An aspartate sat among the valine, leucine and isoleucine side chains of one helix, a negative charge in an otherwise greasy patch. It belonged to the target, the TrpR-related protein YerC/YecD from Bacilli, and the binder was a nanobody.

Target sequence: MRIDQLKEQDIETFFKAVMSLENVDECYDFFDDLMTLKEMKIFLMRFNVAQMLLDGKTYQEIEEETHASTAIISRVKRSCEEGNQSYQLLRDRLVKQDRLIIEEAQGFKH

Starting nanobody: QVQLVESGGGLVQAGDSLRLSCAASGRDEKVYFEGWFRQALGKEREFVAVINVKLYIIYYTDSVKGRFTISRDNAKNTVYLQMNSLKPEDTAVYYCARSFRRGKDYYRFGSYKWYWGQGTQVTVSS

Structure prediction before any mutation:
């Protein structure tokens, strides 16, 4: 889907608001206000499917783990292969964050 | 509370293999990281192998890459560390660890809370 085709909506103001969130707690509050639980589960499923595809998992492994349909998996796979590479970009950034978190746990005292 | 129980440590010779196990009590719904750290006598604790269970990524410290393998059995709520080609430098107390992602209801600062087992000694003689 090309978001720029939604020019009757103030998409840029919405993205600026999302980018202004400063921590995970603010993300919890904002998305809890914005979305239903059902809507959030769909977003999480698509994100998880994307991460498993980027890890090289098979469709069977992804279906077993996420309960996503073959149609959803194929749609996410097309986005990973032919889209904007945003899932890979975010995966790379999250890997950097993970390494910092693990590093902080080293030398940790009781 | 989460309790982590390690087993499988011992005294072995260089080149031998060992398999460590870590059984966890309780549910792991909010687990983000799980894995193994080690602390040699007189040194700081260092990570050995950690799984990000949400991103499906495994991290190894450089000195163990290709020799150690971390795995998980979800049905048994157990994480394993297969240690092959052991070296005297691997001698340490090995700690099972789990980290939970903080939500809005816990803390505004600090990213993750880590829980540790009591440790199991691995000694590799030359």
């Amino acid at each position: 889907m090309r978001i720029d085709q939604l020019k009757e909506q103030d998409i840029e103001t919405f993205f600026k608001a999302v980018m202004s969130l400063e921590n995970v707690d603010e993300c919890y509050d904002f998305f809890d206000d914005l979305m239903t639980l059902k809507e959030m589960k769909i977003f999480l499923m698509r994100f998880n499917v994307a991460q498993m595809l980027l890890d090289g998992k098979t469709y069977q492994e992804i279906e077993e783990e996420t309960h996503a349909s073959t149609a959803i998996i194929s749609r996410v796979k097309r986005s990973c292969e032919e889209g904007n590479q945003s899932y890979q970009l975010l995966r790379d950034r999250l890997v950097k964050q993970d390494r910092l978190i693990i590093e902080e746990a080293q030398g940790f005292k009781h | 509370q989460v309790q982590l129980v390690e087993s499988g440590g011992g005294l072995v010779q260089a080149g031998d293999s060992l398999r460590l196990s870590c059984a966890a009590s309780g549910r792991d719904e909010k687990v983000y990281f799980e894995g193994w750290f080690r602390q040699a006598l007189g040194k700081e604790r260092e990570f050995v192998a950690v799984i990000n269970v949400k991103l499906y990524i495994i991290y190894y410290t450089d000195s163990v890459k290709g020799r150690f393998t971390i795995s998980r059995d979800n049905a048994k709520n157990t994480v394993y560390l297969q240690m092959n080609s052991l070296k005297p430098e691997d001698t340490a107390v090995y700690y099972c660890a789990r980290s939970f992602r903080r939500g809005k209801d816990y803390y505004r600062f600090g990213s993750y809370k880590w829980y540790w087992g009591q440790g199991t000694q691995v000694t590799v003689s030359s």

Nothing here was measured: all structures and effects on binding were a prediction model's estimates, presumably sensible ones. Numbering ran sequentially along each chain, without an antibody scheme.

At the start, that aspartate, target Asp98, made hydrogen bonds with binder Asn52 and Tyr59 in the CDR2 loop. In the same loop, Leu55 lay against target Phe47, Gln51 and Leu94, and Tyr56 against target Met52, Asp55 and Glu65. The framework met the target from Ile102 to Phe108, while Lys104 of CDR3 formed a salt bridge with target Asp29.

Round 1 tried Tyr56→Asp/Lys104→Gly on the nanobody, and computed binding stayed about level. Asp56 gave up the ring's packing and only grazed target Lys57, while glycine lost the salt bridge. A new hydrogen bond from binder Arg108 to the backbone of target Leu21 may have compensated. The starting design remained the running best.

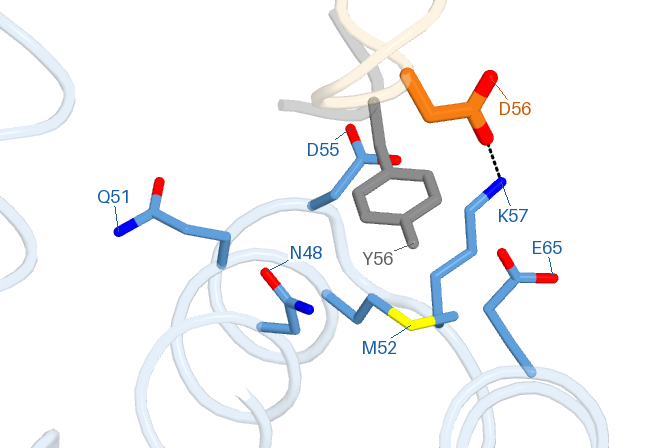
Tyr56→Asp, with the old side chain gray, the new one orange, and target residues including Asp55, Lys57 and Glu65 blue. In every panel, a dashed line is a polar contact in that particular model; some don't hold up in repeat predictions, and the text doesn't count them.

In round 2, Phe33→Tyr/Arg108→Phe was predicted to be tolerated but was not kept. Phe33 in CDR1 had rested on target Asp98, Ile101 and Ile102. Tyrosine added a hydrogen bond to Asp98 but left Ile102, perhaps an even trade. In CDR3, position 108 lost only a faint touch on target Asp25.

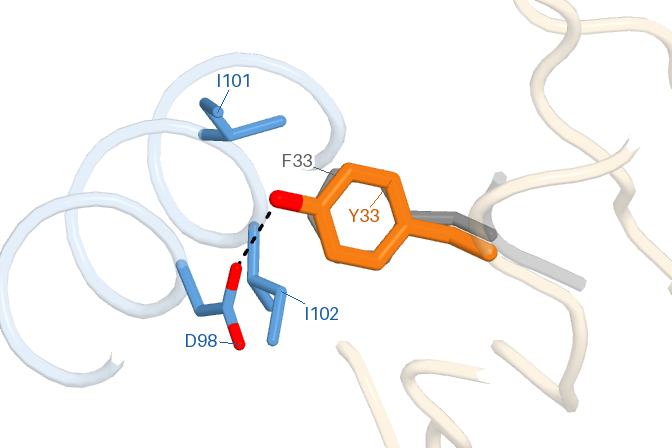
Phe33→Tyr beside target Asp98, Ile101 and Ile102.

Phe33→Leu/Tyr56→Ser, in round 3, left the modelled interaction about as strong as the running best's. Leucine still covered target Asp98 and Ile101, whereas the short serine scarcely reached target Asp55. Binder Tyr32 gained a hydrogen bond to target Asp98, possibly offsetting the lost packing.

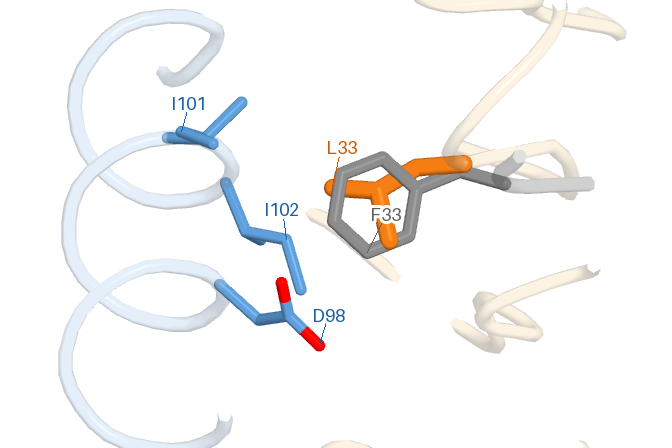
Phe33→Leu with target Asp98, Ile101 and Ile102.

With Leu55→His/Lys104→Tyr in round 4, computed binding went down. Histidine held none of leucine's contacts, including its backbone hydrogen bond to target Arg91, and Tyr104 merely brushed target Tyr28. Since losing Lys104 had been tolerated before, the likelier cause was a polar ring in leucine's largely hydrophobic niche.

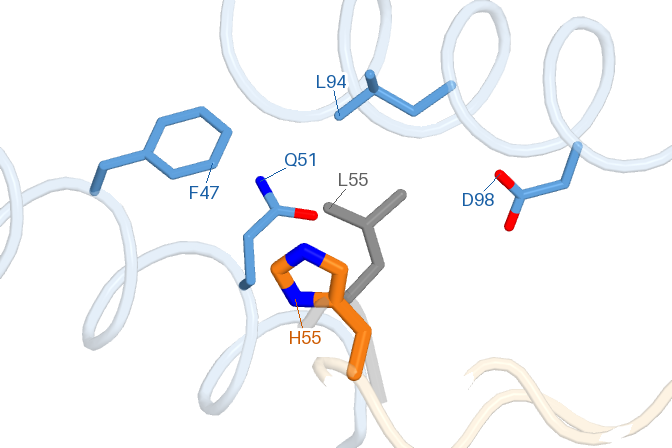
Leu55→His near target Phe47, Gln51 and Leu94.

Round 5 made two CDR3 swaps, Gly103→Ala/Tyr112→Asn, and computed binding hardly moved. Glycine had only skimmed target Asp25 and Tyr28, so little was lost there. Asn112 lay against target Ile101 as tyrosine had, suggesting that this contact did not need a ring.

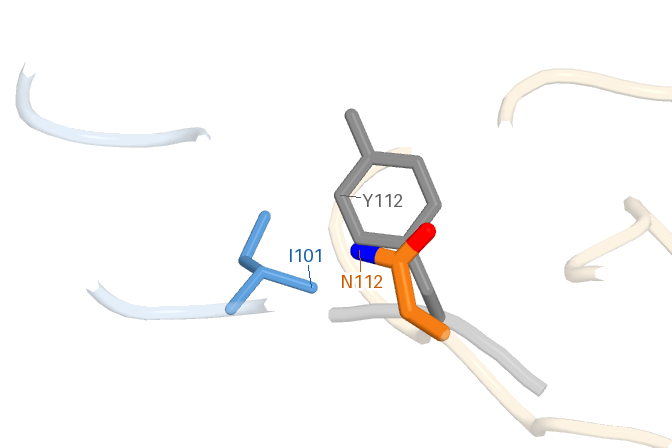
Tyr112→Asn next to target Ile101.

Round 6, Asn52→Ser/Trp114→Asp, was predicted to be severely damaging. Asn52 had bonded to target Asp98, and Trp114 in CDR3 had covered target Ala105. The variant could not be placed reliably on the target, so its contacts were unknown. Shortening a hydrogen-bond partner and putting a charge beside a nonpolar surface were both plausible causes.

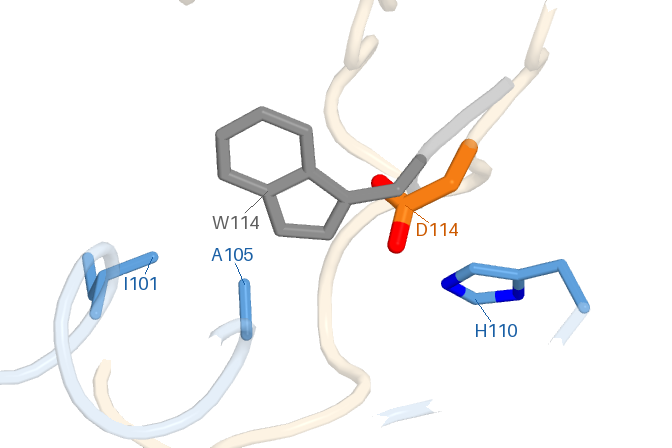
Trp114→Asp with target Ile101, Ala105 and His110.

After Tyr32→Trp/Leu55→Gln in round 7, the modelled interaction got weaker. Tryptophan in CDR1 lost tyrosine's light touch on target Asp98. Glutamine kept only a trace of contact with target Leu94, and binder Ile57 came away from target Arg91. A polar amide probably replaced leucine poorly, though either swap could have contributed.

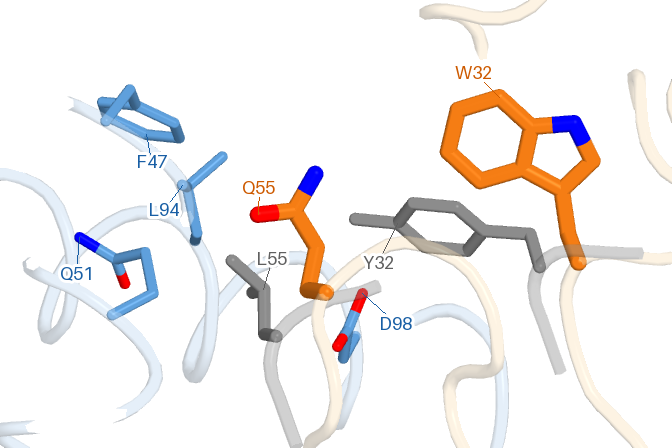
Tyr32→Trp/Leu55→Gln among target Phe47, Gln51, Leu94 and Asp98.

Round 8 brought Tyr56→Phe/Tyr59→Trp, and computed binding fell. Phe56 still lay on target Met52 and Asp55, exchanging Glu65 for Gln51. Trp59 retained target Val95, Arg99 and Ile102 but lost both packing and the hydrogen bond at Asp98. The Tyr59 hydroxyl may therefore have mattered, although binder Tyr32 picked up a bond to that aspartate and the Lys104 salt bridge also disappeared.

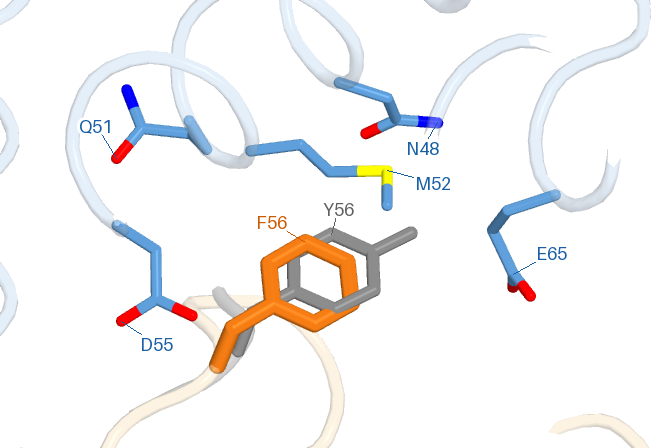
Tyr56→Phe beside target Gln51, Met52, Asp55 and Glu65.

Ile57→Leu/Lys104→Glu, in round 9, was predicted to be tolerated, with no gain. Leu57 in CDR2 stayed on target Arg91 and also reached Val95. Glu104 made no lasting contact, as expected of an acid facing target Asp25 and Asp29. That even a charge reversal passed suggested that the salt bridge contributed little.

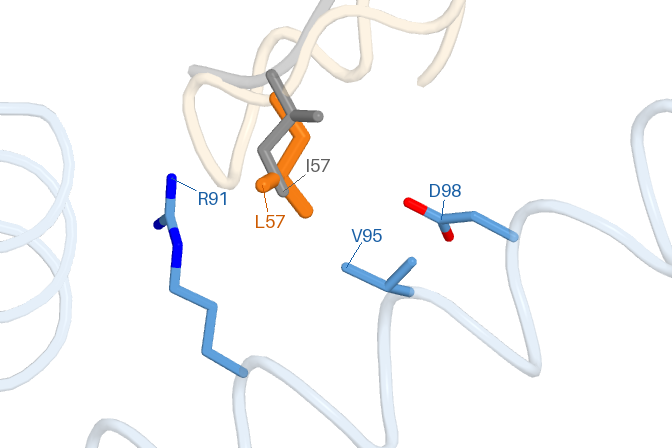
Ile57→Leu near target Arg91, Val95 and Asp98.

In round 10, Asn52→Val/Leu55→Lys weakened the modelled interaction. Valine's side chain could not hydrogen-bond to target Asp98, and the charged lysine held none of leucine's contacts. Each swap seemed mismatched to its surroundings, and their effects could not be separated.

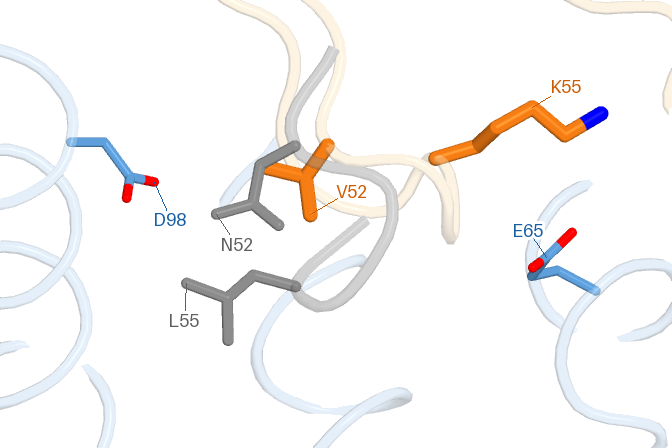
Asn52→Val/Leu55→Lys with target Glu65 and Asp98, the old binder overlaid on the new pose.

Round 11 paired Tyr56→Phe/Lys104→Val, and computed binding held steady. Phe56 rested only on target Glu65, and valine lost the salt bridge while just grazing target Asp25. Phenylalanine's acceptance here pointed toward Tyr59→Trp as the costly swap in round 8.

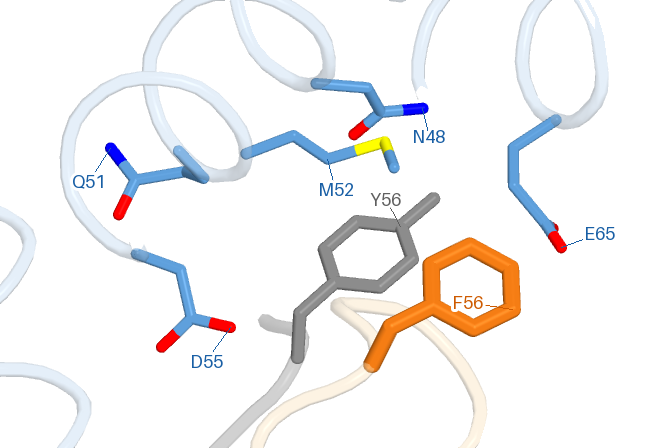
Tyr56→Phe shown with target Met52, Asp55 and Glu65.

Leu55→Pro/Gly103→Thr was predicted to be damaging in round 12. Proline kept contact with target Gln51 but lost Phe47, Leu94 and the backbone bond to Arg91. Its short, rigid ring may have both underfilled the niche and altered the loop. Thr103 made no stable contact, but glycine had offered little there.

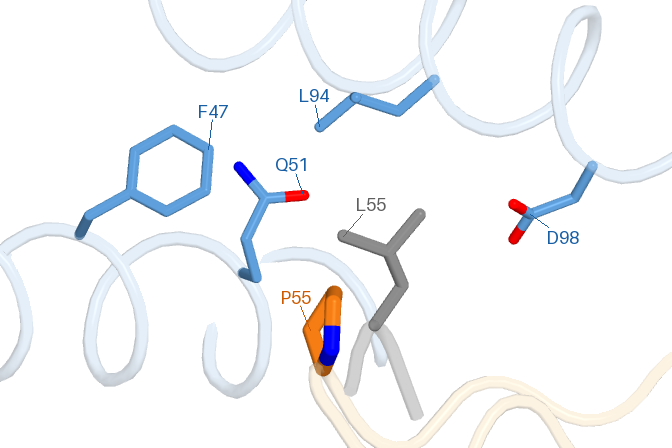
Leu55→Pro beside target Phe47, Gln51 and Leu94.

Round 13 tested Phe33→Val/Arg108→Tyr, leaving the modelled interaction essentially unchanged. The small valine hardly reached target Asp98 and Ile101, and Tyr108 had no settled partner. Neighbouring binder Tyr32 engaged both of those target residues, apparently standing in for the missing ring.

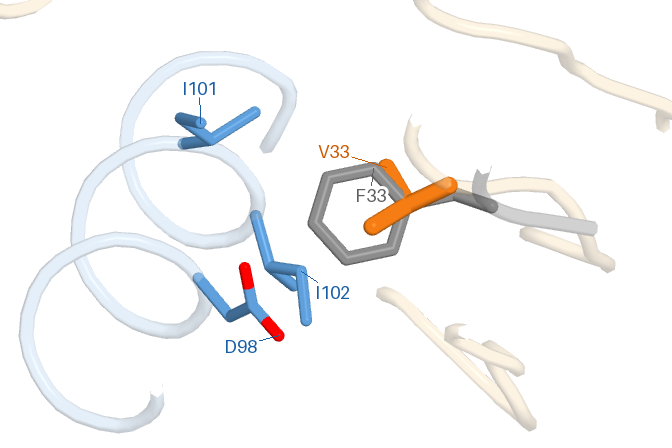
Phe33→Val near target Asp98, Ile101 and Ile102.

With Leu55→Pro/Tyr56→Asn in round 14, computed binding dropped. Proline only brushed target Asp55, and asparagine held none of tyrosine's contacts. Two adjacent CDR2 residues had thus lost their packing, and the earlier tolerance at position 56 made leucine's removal the likelier cause.

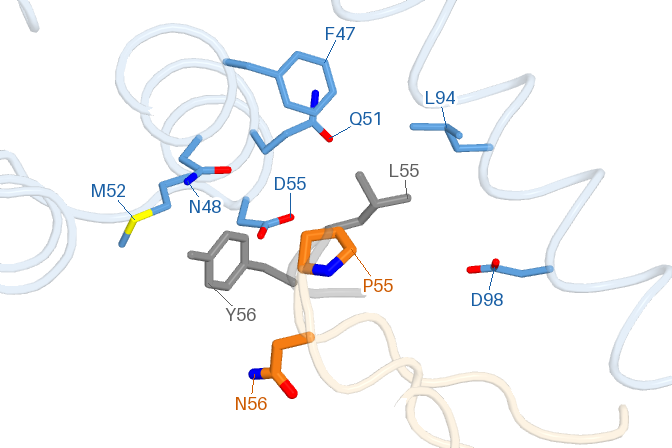
Leu55→Pro/Tyr56→Asn among target Phe47, Gln51, Met52, Asp55 and Leu94.

Round 15 introduced Ile57→Val/Ser111→Val, and computed binding went up. The smaller Val57 lay against target Val95 instead of Arg91, and binder Tyr56 gained packing on target Gln51, so CDR2 may have settled more snugly. Reaching Val95 was probably not the whole story, since Leu57 had done so without benefit. Position 111 in CDR3 made no lasting contact before or after, though an indirect effect remained possible. Both swaps entered the running best.

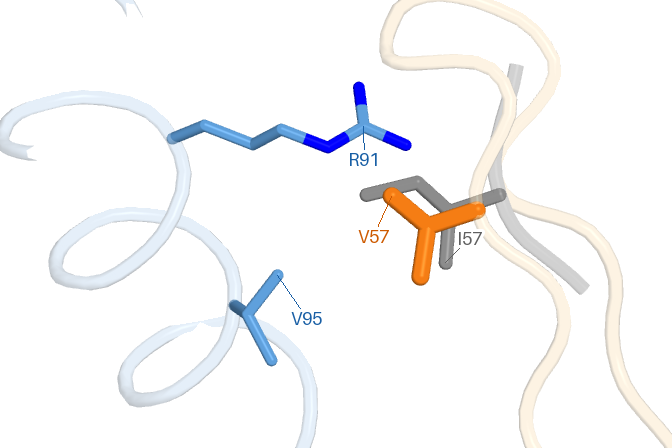
Ile57→Val with target Arg91 and Val95.

On that design, round 16's Tyr32→Met/Arg101→Gln was predicted to be advantageous. Tyr32 had lightly touched target Asp98, and Arg101 in CDR3 target Val24, but neither replacement held a steady contact. Binder Asn52 gained packing against target Asp98, yet the contacts did not clearly explain the improvement. This pair was also carried forward.

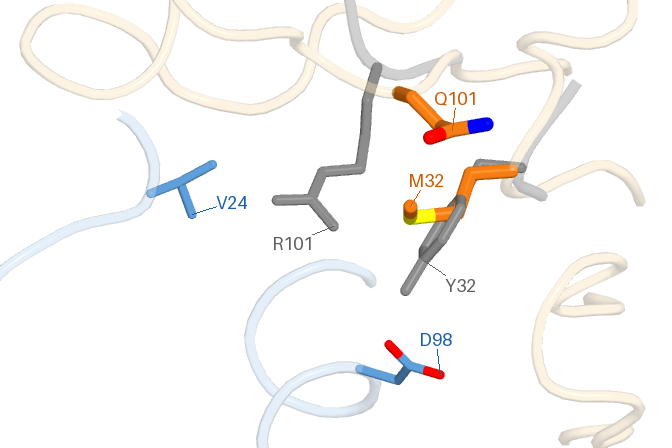
Tyr32→Met/Arg101→Gln with target Val24 and Asp98.

In round 17, Phe33→Leu/Tyr112→Trp made the modelled interaction weaker than the new running best's. Leu33 still met target Asp98 and Ile101, and Trp112 still met target Ile101, so the contacts left the loss unexplained. Tryptophan may have been too bulky, or leucine may have needed binder Tyr32, present in round 3 but now gone.

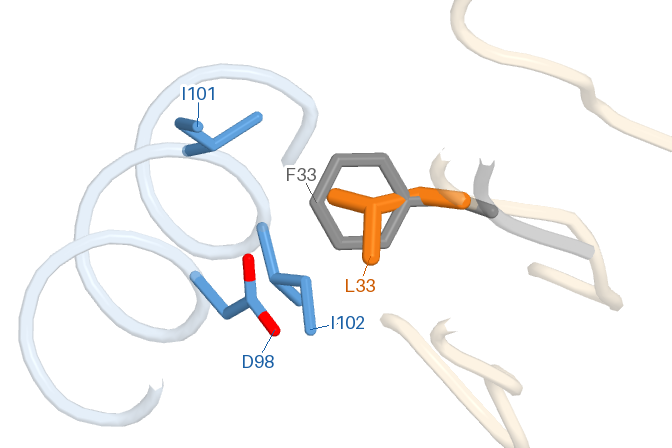
Phe33→Leu beside target Asp98, Ile101 and Ile102.

Round 18 applied Leu55→Tyr/Tyr107→Ser, and computed binding went down sharply. Tyr55 reached target Phe47 but lost Gln51, Leu94 and the backbone bond to Arg91, as though the ring did not fit leucine's place. Binder Tyr56 also lost packing on target Gln51 and Asp55. In CDR3, serine gave up Tyr107's contact with target Val24, which may have added to the cost.

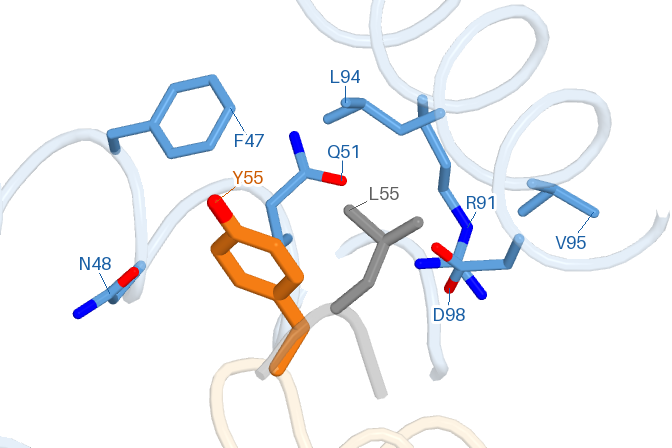
Leu55→Tyr among target Phe47, Gln51, Arg91 and Leu94.

Tyr56→Asp/Tyr112→Phe, in round 19, was predicted to be highly damaging. In the running best, Tyr56 lay on target Gln51, Met52 and Asp55, hydrogen-bonding to target Glu65 and, through its backbone, to target Arg91. Asp56 formed a salt bridge with target Lys57 but sat against the like charge of Asp55, while Phe112 kept its contact with target Ile101. The same aspartate swap had been tolerated in round 1, perhaps because tyrosine then had less to lose and the two acids did not meet. A cost from Phe112 could not be excluded.

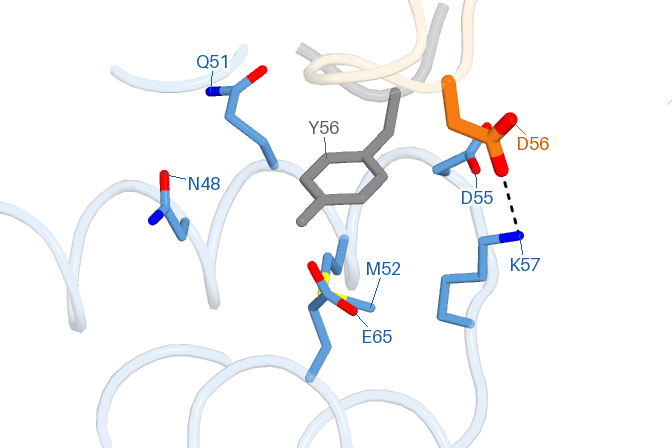
Tyr56→Asp near target Gln51, Met52, Asp55, Lys57 and Glu65.

The overall best was the round 16 design, carrying Tyr32→Met/Ile57→Val/Arg101→Gln/Ser111→Val. Its modelled interaction was far stronger than the starting design's, and its interface was predicted with confidence.

Final nanobody: QVQLVESGGGLVQAGDSLRLSCAASGRDEKVMFEGWFRQALGKEREFVAVINVKLYVIYYTDSVKGRFTISRDNAKNTVYLQMNSLKPEDTAVYYCARSFQRGKDYYRFGVYKWYWGQGTQVTVSS

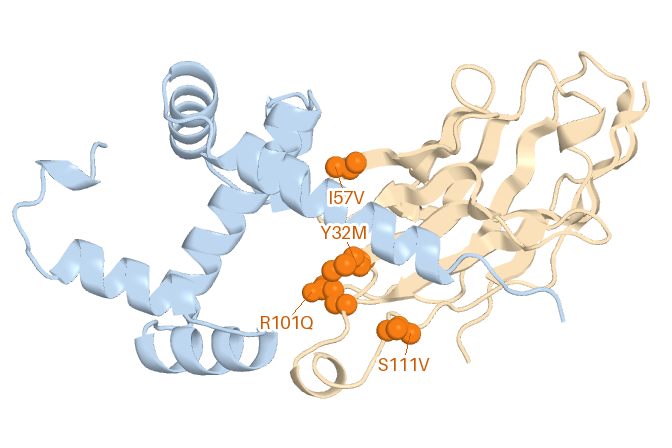
The whole final complex, with the target pale blue, the binder pale orange and the side chains changed from the start as orange spheres.

Overall, the predictions favored a binder anchored through CDR2. They preferred leucine at position 55, against target Gln51 and Leu94: every round that put a polar, charged, aromatic or proline residue there lowered computed binding, although always alongside another swap. They also favored hydrogen-bond donors for target Asp98, supplied by Asn52 and Tyr59, and, in the improved design, tyrosine at 56. A small hydrophobic residue at 57, facing target Val95, was favored together with Val111, as was Met32 together with Gln101.

Around this core, the best model kept binder Phe33 and Tyr112 on target Ile101, Trp114 on target Ala105 and Tyr107 on target Val24, though none was shown individually to be required. Binder positions 104 and 108 appeared permissive in the starting design. The predictions argued against replacing Leu55 or removing the partners of target Asp98 and, more tentatively, against shrinking Tyr107 or placing an acid against target Asp55 or Ala105.